# Tuning a minibinder against a LytTR family regulator

We started with a 74-residue helical minibinder, set against a LytTR family transcriptional regulator or possibly one domain of it.

The target: MDRRSRRHHKESHFAVITRGGTEKIELDDILYFESEGRKVHVHTKERKISFNGSMQKVREMLDGRFCCCHGSYEVNLTKVIRLADYMVEVEGGRRLPVSQRRRAEIKGRYQAYLRENFPCNLGDDIV

The starting design: QNFMSLEEFYEFIRADLAETVEAGDAESLEELREQIRRILAYYWNNHRAGASEEEYEEYKQRLMVFAERLIRER

This is the structural model for those sequences.
Amino acid sequence: MDRRSRRHHKESHFAVITRGGTEKIELDDILYFESEGRKVHVHTKERKISFNGSMQKVREMLDGRFCCCHGSYEVNLTKVIRLADYMVEVEGGRRLPVSQRRRAEIKGRYQAYLRENFPCNLGDDIV
Amino acid sequence: QNFMSLEEFYEFIRADLAETVEAGDAESLEELREQIRRILAYYWNNHRAGASEEEYEEYKQRLMVFAERLIRER
Repeated sequence: MDRRSRRHHKESHFAVITRGGTEKIELDDILYFESEGRKVHVHTKERKISFNGSMQKVREMLDGRFCCCHGSYEVNLTKVIRLADYMVEVEGGRRLPVSQRRRAEIKGRYQAYLRENFPCNLGDDIV
Repeated sequence: QNFMSLEEFYEFIRADLAETVEAGDAESLEELREQIRRILAYYWNNHRAGASEEEYEEYKQRLMVFAERLIRER
């Protein structure tokens, strides 16, 4: 059981609100967020939803499922299938960069997630 | 299916270097050069994206010039 998924304040949806309408996206469907200029893109398995905004404000609304892997990316750790020195791969085969200063945190958080949720041989060799 | 194009990877490394300098994690040009070498070595060995060695060296040199500017302008 992931400690971040305790019952207190787990959000179920991320809302995208524009002048044209509102869309709710389940957090468990989100693979990662991407910033591009003044836009943020929400990447799910099936589509990309974009809005004007900042990654910094998006990060303030997210919970412990998500981790910054790079200044332009916020990845859902529950959707990660492989973590390497400078790369994280998510479900569907998409690969994202991992910045130098983010390597230690994402490694530690992903290892903790794996140990709590899956059989794990040593835990020390995930790098 | 390739990880990223060389141009995309170049842009991500530029952002990474800028963040390193802004955060105070690197205090010298040589530290940034070492960061560039490590990341590019990883990329070349694992995700070449069909690039020639000449293209790769061109992007490496562009990153080295950018690192020099970051240190000079901090």

No affinities were measured here; every structure and outcome was a prediction.

The binder lay against the target with its N-terminal loop and first two helices. In the loop, F3 rested on target M87, R95, L96 and P97. Along the first helix, F12 met target H70, Y73 and P97, and D16 met target S99 and Q100, while E19 and, just beyond, D25 paired with target R102 and R101. The second helix covered target A84 through M87 and also reached target Q100.

## 1. F12N and H47Y

The first candidate had two changes. Binder F12 had lain against target H70, Y73 and P97, with a backbone hydrogen bond to H70, while loop residue H47 only grazed target R95.

Swapping in F12N and H47Y left the design a weaker predicted binder. No reliable pose emerged. Losing the aromatic ring was a plausible cause, though the changes could not be separated.

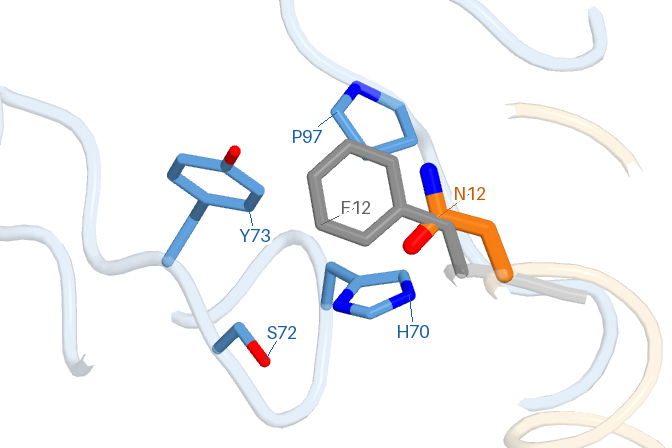
F12N beside target H70, S72, Y73 and P97, with the old side chain gray, the new one orange and target residues blue. The close-ups each come from a single predicted structure, whose polar contacts are dashed; the description keeps to bonds found in a majority of the models.

## 2. F12Q

Next, that same phenylalanine, with its ring against target H70, Y73 and P97, became glutamine.

Carrying F12Q, the binder formed a far weaker predicted interaction than the running best, still the starting design. The pose was again uncertain. Both amides suggested that this patch needed a broad nonpolar surface.

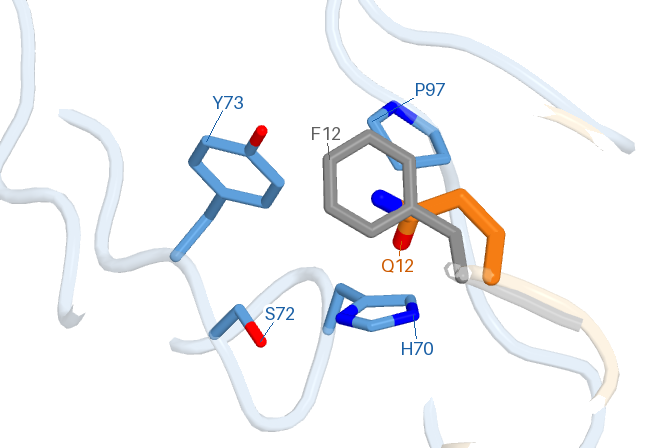
F12Q with target H70, S72, Y73 and P97.

## 3. F3L

Binder F3, in the N-terminal loop, had covered target M87, R95, L96 and P97. Here it became leucine.

When the binder took on F3L, the result was a predicted loss of binding. Leucine merely brushed target R95, and binder F12 lost its hydrogen bond to target H70. Being greasy was apparently not enough without the ring's reach.

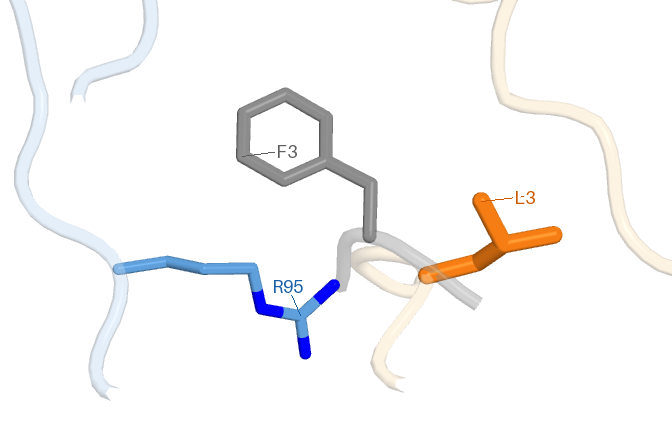
F3L near target R95, with the old binder laid onto the new pose.

## 4. S5R and H47E

Both changes fell in binder loops. S5 had made no lasting contact, and H47 had only skimmed target R95.

The S5R and H47E variant was predicted to bind more strongly, and it became the running best. Binder R5 still found no steady partner, but E47 formed a salt bridge with target R82. That charge pair was the visible explanation, although neither change was tried alone.

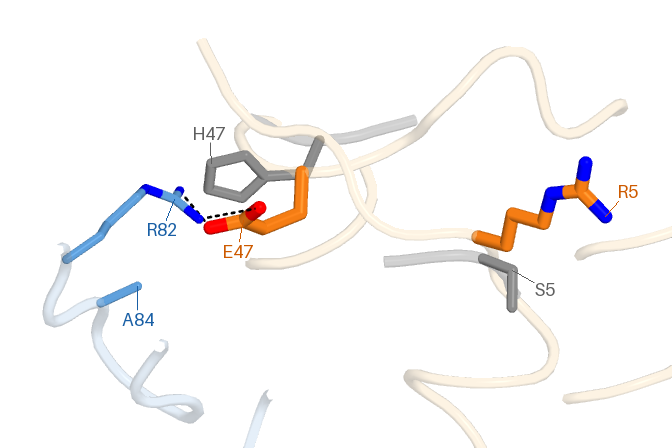
H47E and S5R with target R82 and A84, the old binder laid onto the new pose.

## 5. E8V and D16K

In the binder's first helix, E8 had no steady partner, while D16 sat against target S99 and hydrogen-bonded to the backbone of target Q100.

The outcome of E8V with D16K was a large predicted loss of binding, with no dependable pose. Lysine cannot accept a hydrogen bond as aspartate does, and it probably brought positive charge too near target R101 and R102. The valine may also have contributed.

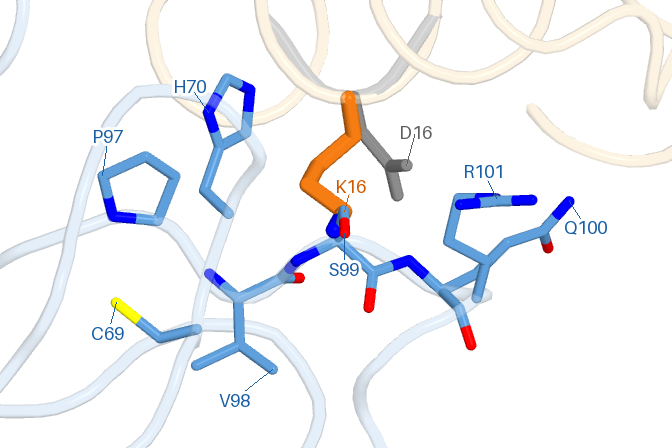
D16K with target C69, H70 and P97 through R101, the variant laid onto the earlier design's pose.

## 6. E19I

Binder E19, further along that helix, had leaned on target R101 and formed a salt bridge with target R102. It became isoleucine.

The short version for E19I: likely much worse binding. The complex could not be placed with confidence. Presumably a hydrocarbon was a poor substitute for an acid among these arginines.

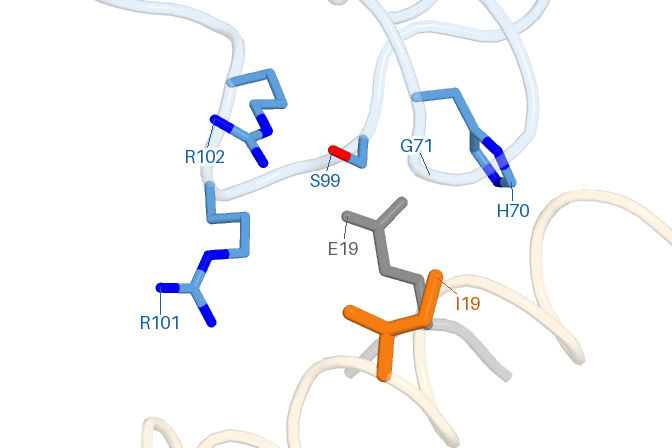
E19I with target H70, G71, S99, R101 and R102.

## 7. A15L

Binder A15, a helical turn from F12, had scarcely reached target H70. It became leucine.

Swapping in A15L made the design a far stronger predicted binder, and the new running best. Leucine nestled against target H70 and P97 and made a backbone hydrogen bond to H70. It seemed to fill space that alanine had left empty, extending the nonpolar contact beside binder F12.

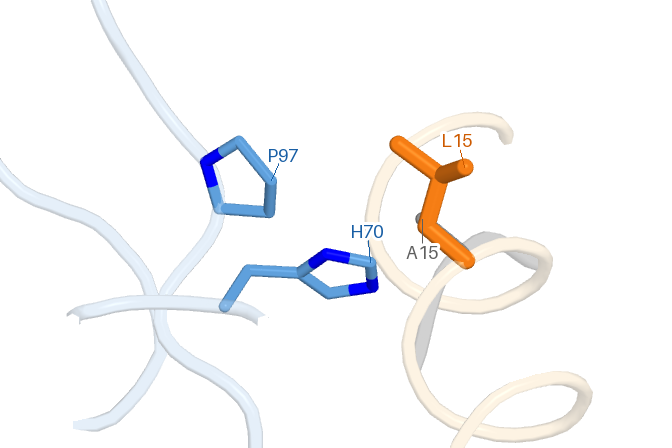
A15L with target H70 and P97.

## 8. D16N and V65A

Binder D16 now touched target S99 and Q100, still bonding to the Q100 backbone. V65, in the binder's third helix, had no steady target contact.

Carrying D16N and V65A, the binder formed a weaker predicted interaction than the running best. Asparagine bonded to the backbone of target V98 and Q100 and stayed against S99, but binder Q35 lost its hydrogen bond to target Q100. Binder A65 stayed clear of the target. The lost charge was a suspect, though this pair could not establish it.

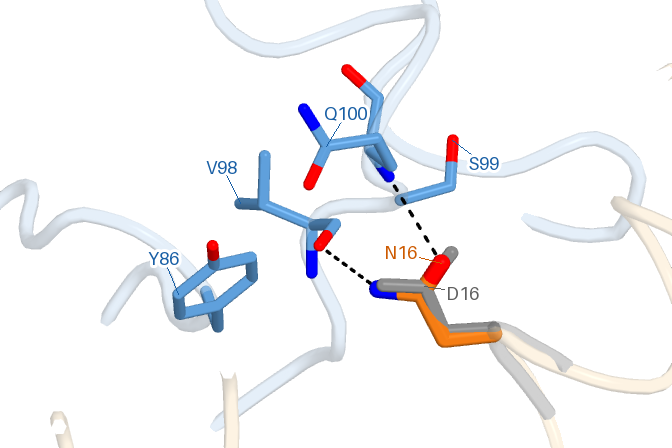
D16N with target Y86, V98, S99 and Q100.

## 9. D16N and Y42W

This candidate replaced the same aspartate beside target S99 and Q100, along with binder Y42, which had rested on target D85 and Y86 from the second helix.

When the binder took on D16N and Y42W, predicted binding fell. Tryptophan added contact with target A84 and a hydrogen bond to target D85. Asparagine behaved as before, and binder Q35 let go of target Q100 altogether. Whatever the larger ring offered, the pair came out behind.

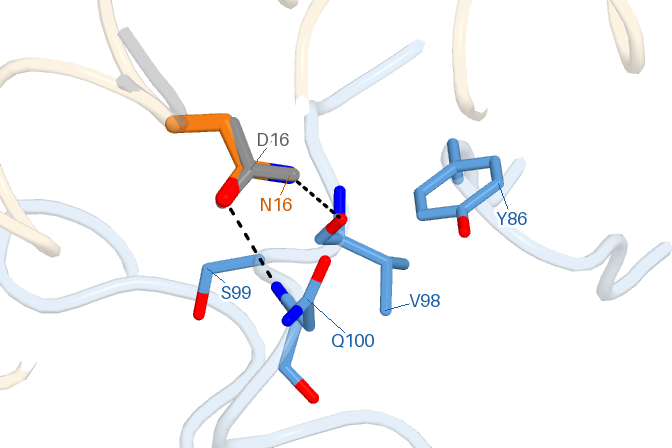
D16N, from the candidate with Y42W, beside target Y86, V98, S99 and Q100.

## 10. D16N

Here the binder's aspartate against target S99 and Q100 became asparagine with nothing else altered.

Assessed alone, D16N was predicted to bind less strongly than the running best. The extra bond to the target V98 backbone appeared again, and binder Q35 again lost its bond to target Q100. So this change sufficed for a loss, probably because it removed a negative charge from a basic region and disturbed the neighboring hydrogen bonds.

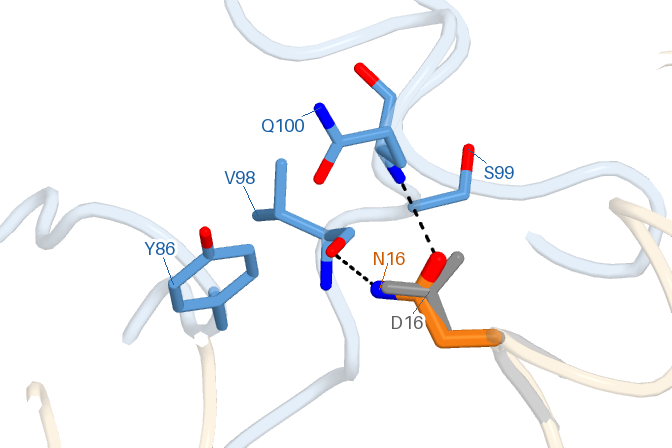
D16N alone, with target Y86, V98, S99 and Q100.

## 11. D16N and A23E

The change at binder D16, beside target S99 and Q100, was now paired with one at A23, which had touched target R101 from the end of the first helix.

The outcome of D16N with A23E was a large predicted loss. Binder E23 formed salt bridges with target R101 and R102, M4 reached target M87, and N16 kept its backbone bonds. However, binder E19 lost its contacts with target H70 and R101, and Q35 its bond to target Q100. These contacts did not readily explain the size of the drop.

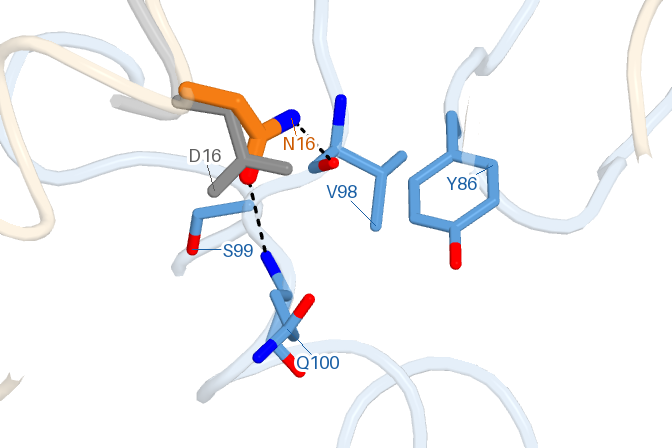
D16N, from the candidate with A23E, beside target Y86, V98, S99 and Q100.

## 12. L15I

Binder L15, settled against target H70 and P97, was exchanged for its isomer.

The short version for L15I: likely worse binding. Isoleucine touched only target H70, and the pose shifted. Some contacts formed elsewhere, but binder F3 lost its bond to target R95, F9 left target Y86, and F12 left target M87. Branching nearer the backbone apparently kept the side chain from reaching target P97.

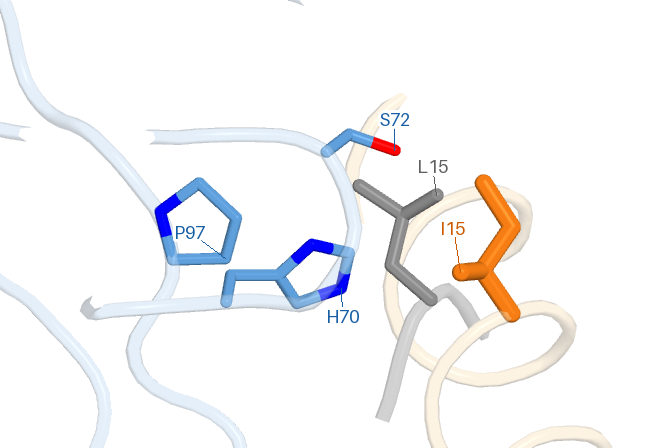
L15I with target H70, S72 and P97.

## 13. F9M

Binder F9, early in the first helix, had lain against target Y86. It became methionine.

Swapping in F9M left a weaker predicted binder. Methionine made no lasting contact. Binder E8 gained a salt bridge with target R94, but F12 came off target M87 and R95, and F3 lost its bond to R95. The ring had probably helped seat this whole end of the binder.

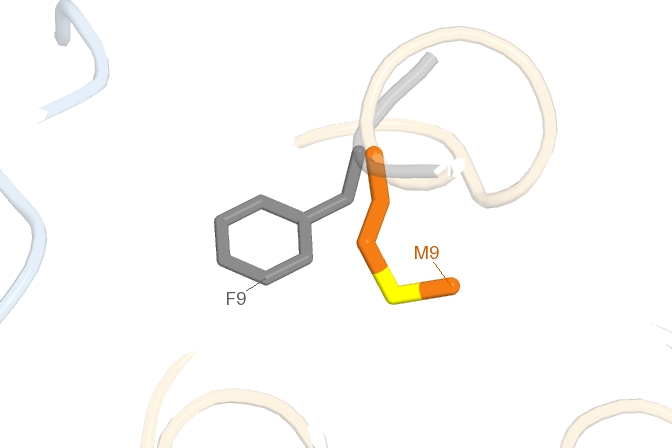
F9M, with the old binder laid onto the new pose and no target residue close enough to draw.

## 14. N2L and A23E

These changes lay at opposite ends of the interface, where binder N2 had touched target R82 and binder A23 had touched target R101.

Carrying N2L and A23E, the binder formed a stronger predicted interaction and became the running best. Binder L2 made a backbone hydrogen bond to target R82 and, together with M4, settled on target M87. Binder E23 bridged to target R101 and R102, while E19 gave up target H70 and R101. Added nonpolar contact and charge pairing could both have helped. Since A23E had also appeared in a much poorer candidate, it could not be credited alone.

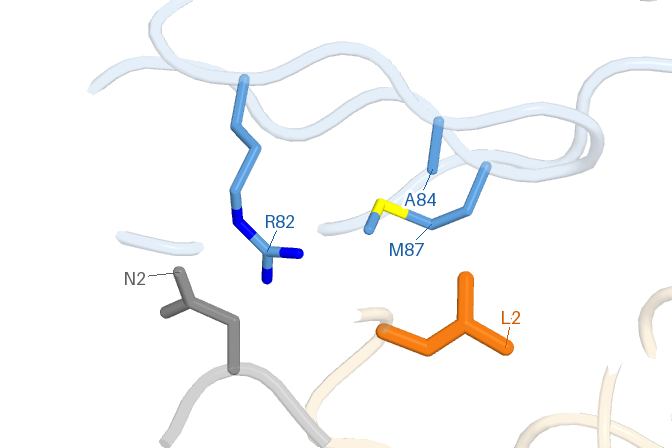
N2L with target R82, A84 and M87, the old binder laid onto the new pose.

## 15. E19Q and D25Q

Binder E19 now hydrogen-bonded to target S99 and the G71 backbone, and paired with target R102. Loop residue D25 paired with target R101. Both became glutamine.

When the binder took on E19Q and D25Q, the result was a large predicted loss. Binder Q19 kept the bond to target G71 and gained one to H70, while Q25 merely touched target R101. Both salt bridges vanished, and binder E23 fit less closely against target R101. Neutral hydrogen bonding evidently could not replace the charges.

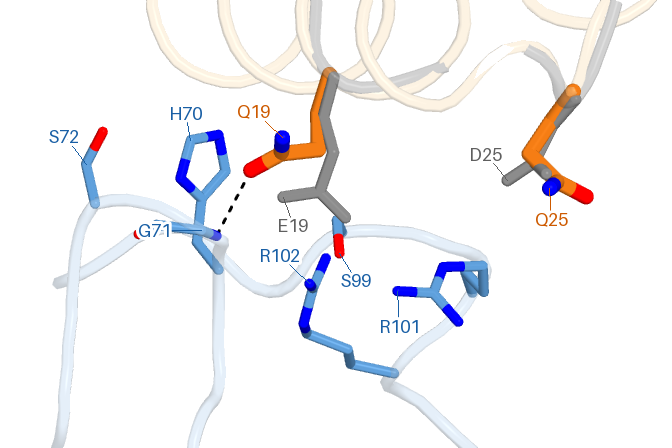
E19Q and D25Q with target H70, G71, S72, S99, R101 and R102.

## 16. F3Y and E19D

Binder F3 now rested on target R82, with a backbone hydrogen bond to target R95, and binder E19 engaged target G71, S99 and R102.

The F3Y and E19D variant was predicted to bind far less strongly than the running best. Tyrosine kept the backbone bond but left target R82. Aspartate retained glutamate's partners and added target H70, while binder D16 fit less closely against target Q100. The added hydroxyl or the shorter acid may have strained the fit, but the contacts did not settle which.

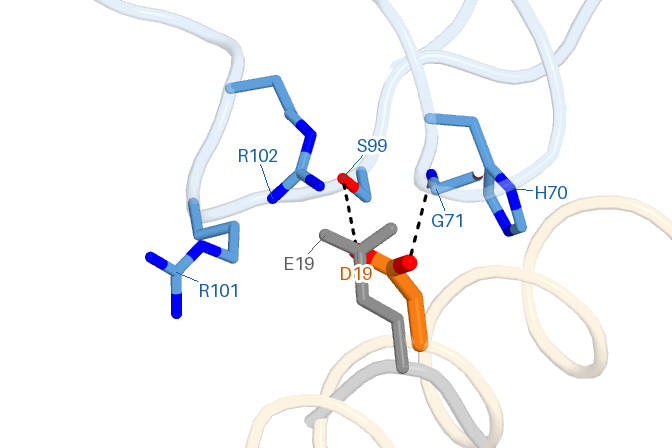
E19D with target H70, G71, S99, R101 and R102.

## What this target wants

The best design was candidate 14, carrying N2L, S5R, A15L, A23E and H47E. Its predicted binding was far better than the start's, and its interface was modelled with confidence.

The final sequence: QLFMRLEEFYEFIRLDLAETVEEGDAESLEELREQIRRILAYYWNNERAGASEEEYEEYKQRLMVFAERLIRER

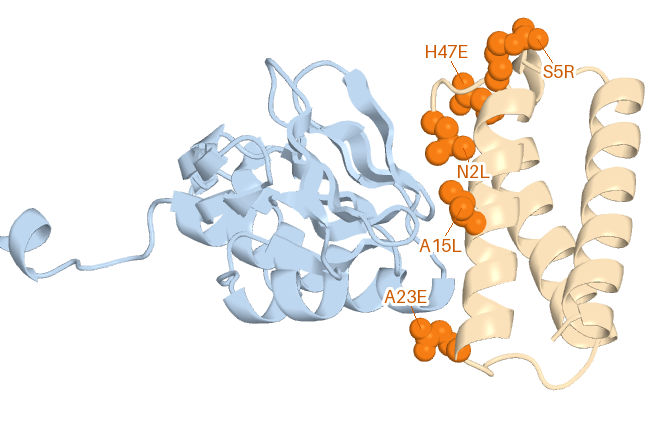
The final complex, target pale blue and binder pale orange, with side chains that differ from the start as orange spheres.

The predictions favored a nonpolar face over target H70, Y86, M87 and P97, built from phenylalanine at binder positions 3, 9 and 12 and leucine at 15. Leucine at 2 extended that face, though it arrived with another change. Binder Q35, R38, I39 and Y42 supported the interface at target D85, Y86 and Q100.

Beside that face, the predictions favored acids toward target S99 through R102: aspartate at binder positions 16 and 25, and glutamate at 19 and, less certainly, 23. Binder E47 was carried forward, but its salt bridge was absent from the final interface.

They argued against trading the rings for smaller or polar side chains, putting isoleucine at 15, or removing the charge at 16 or 19. Even conservative swaps that added a hydrogen bond could lower predicted binding.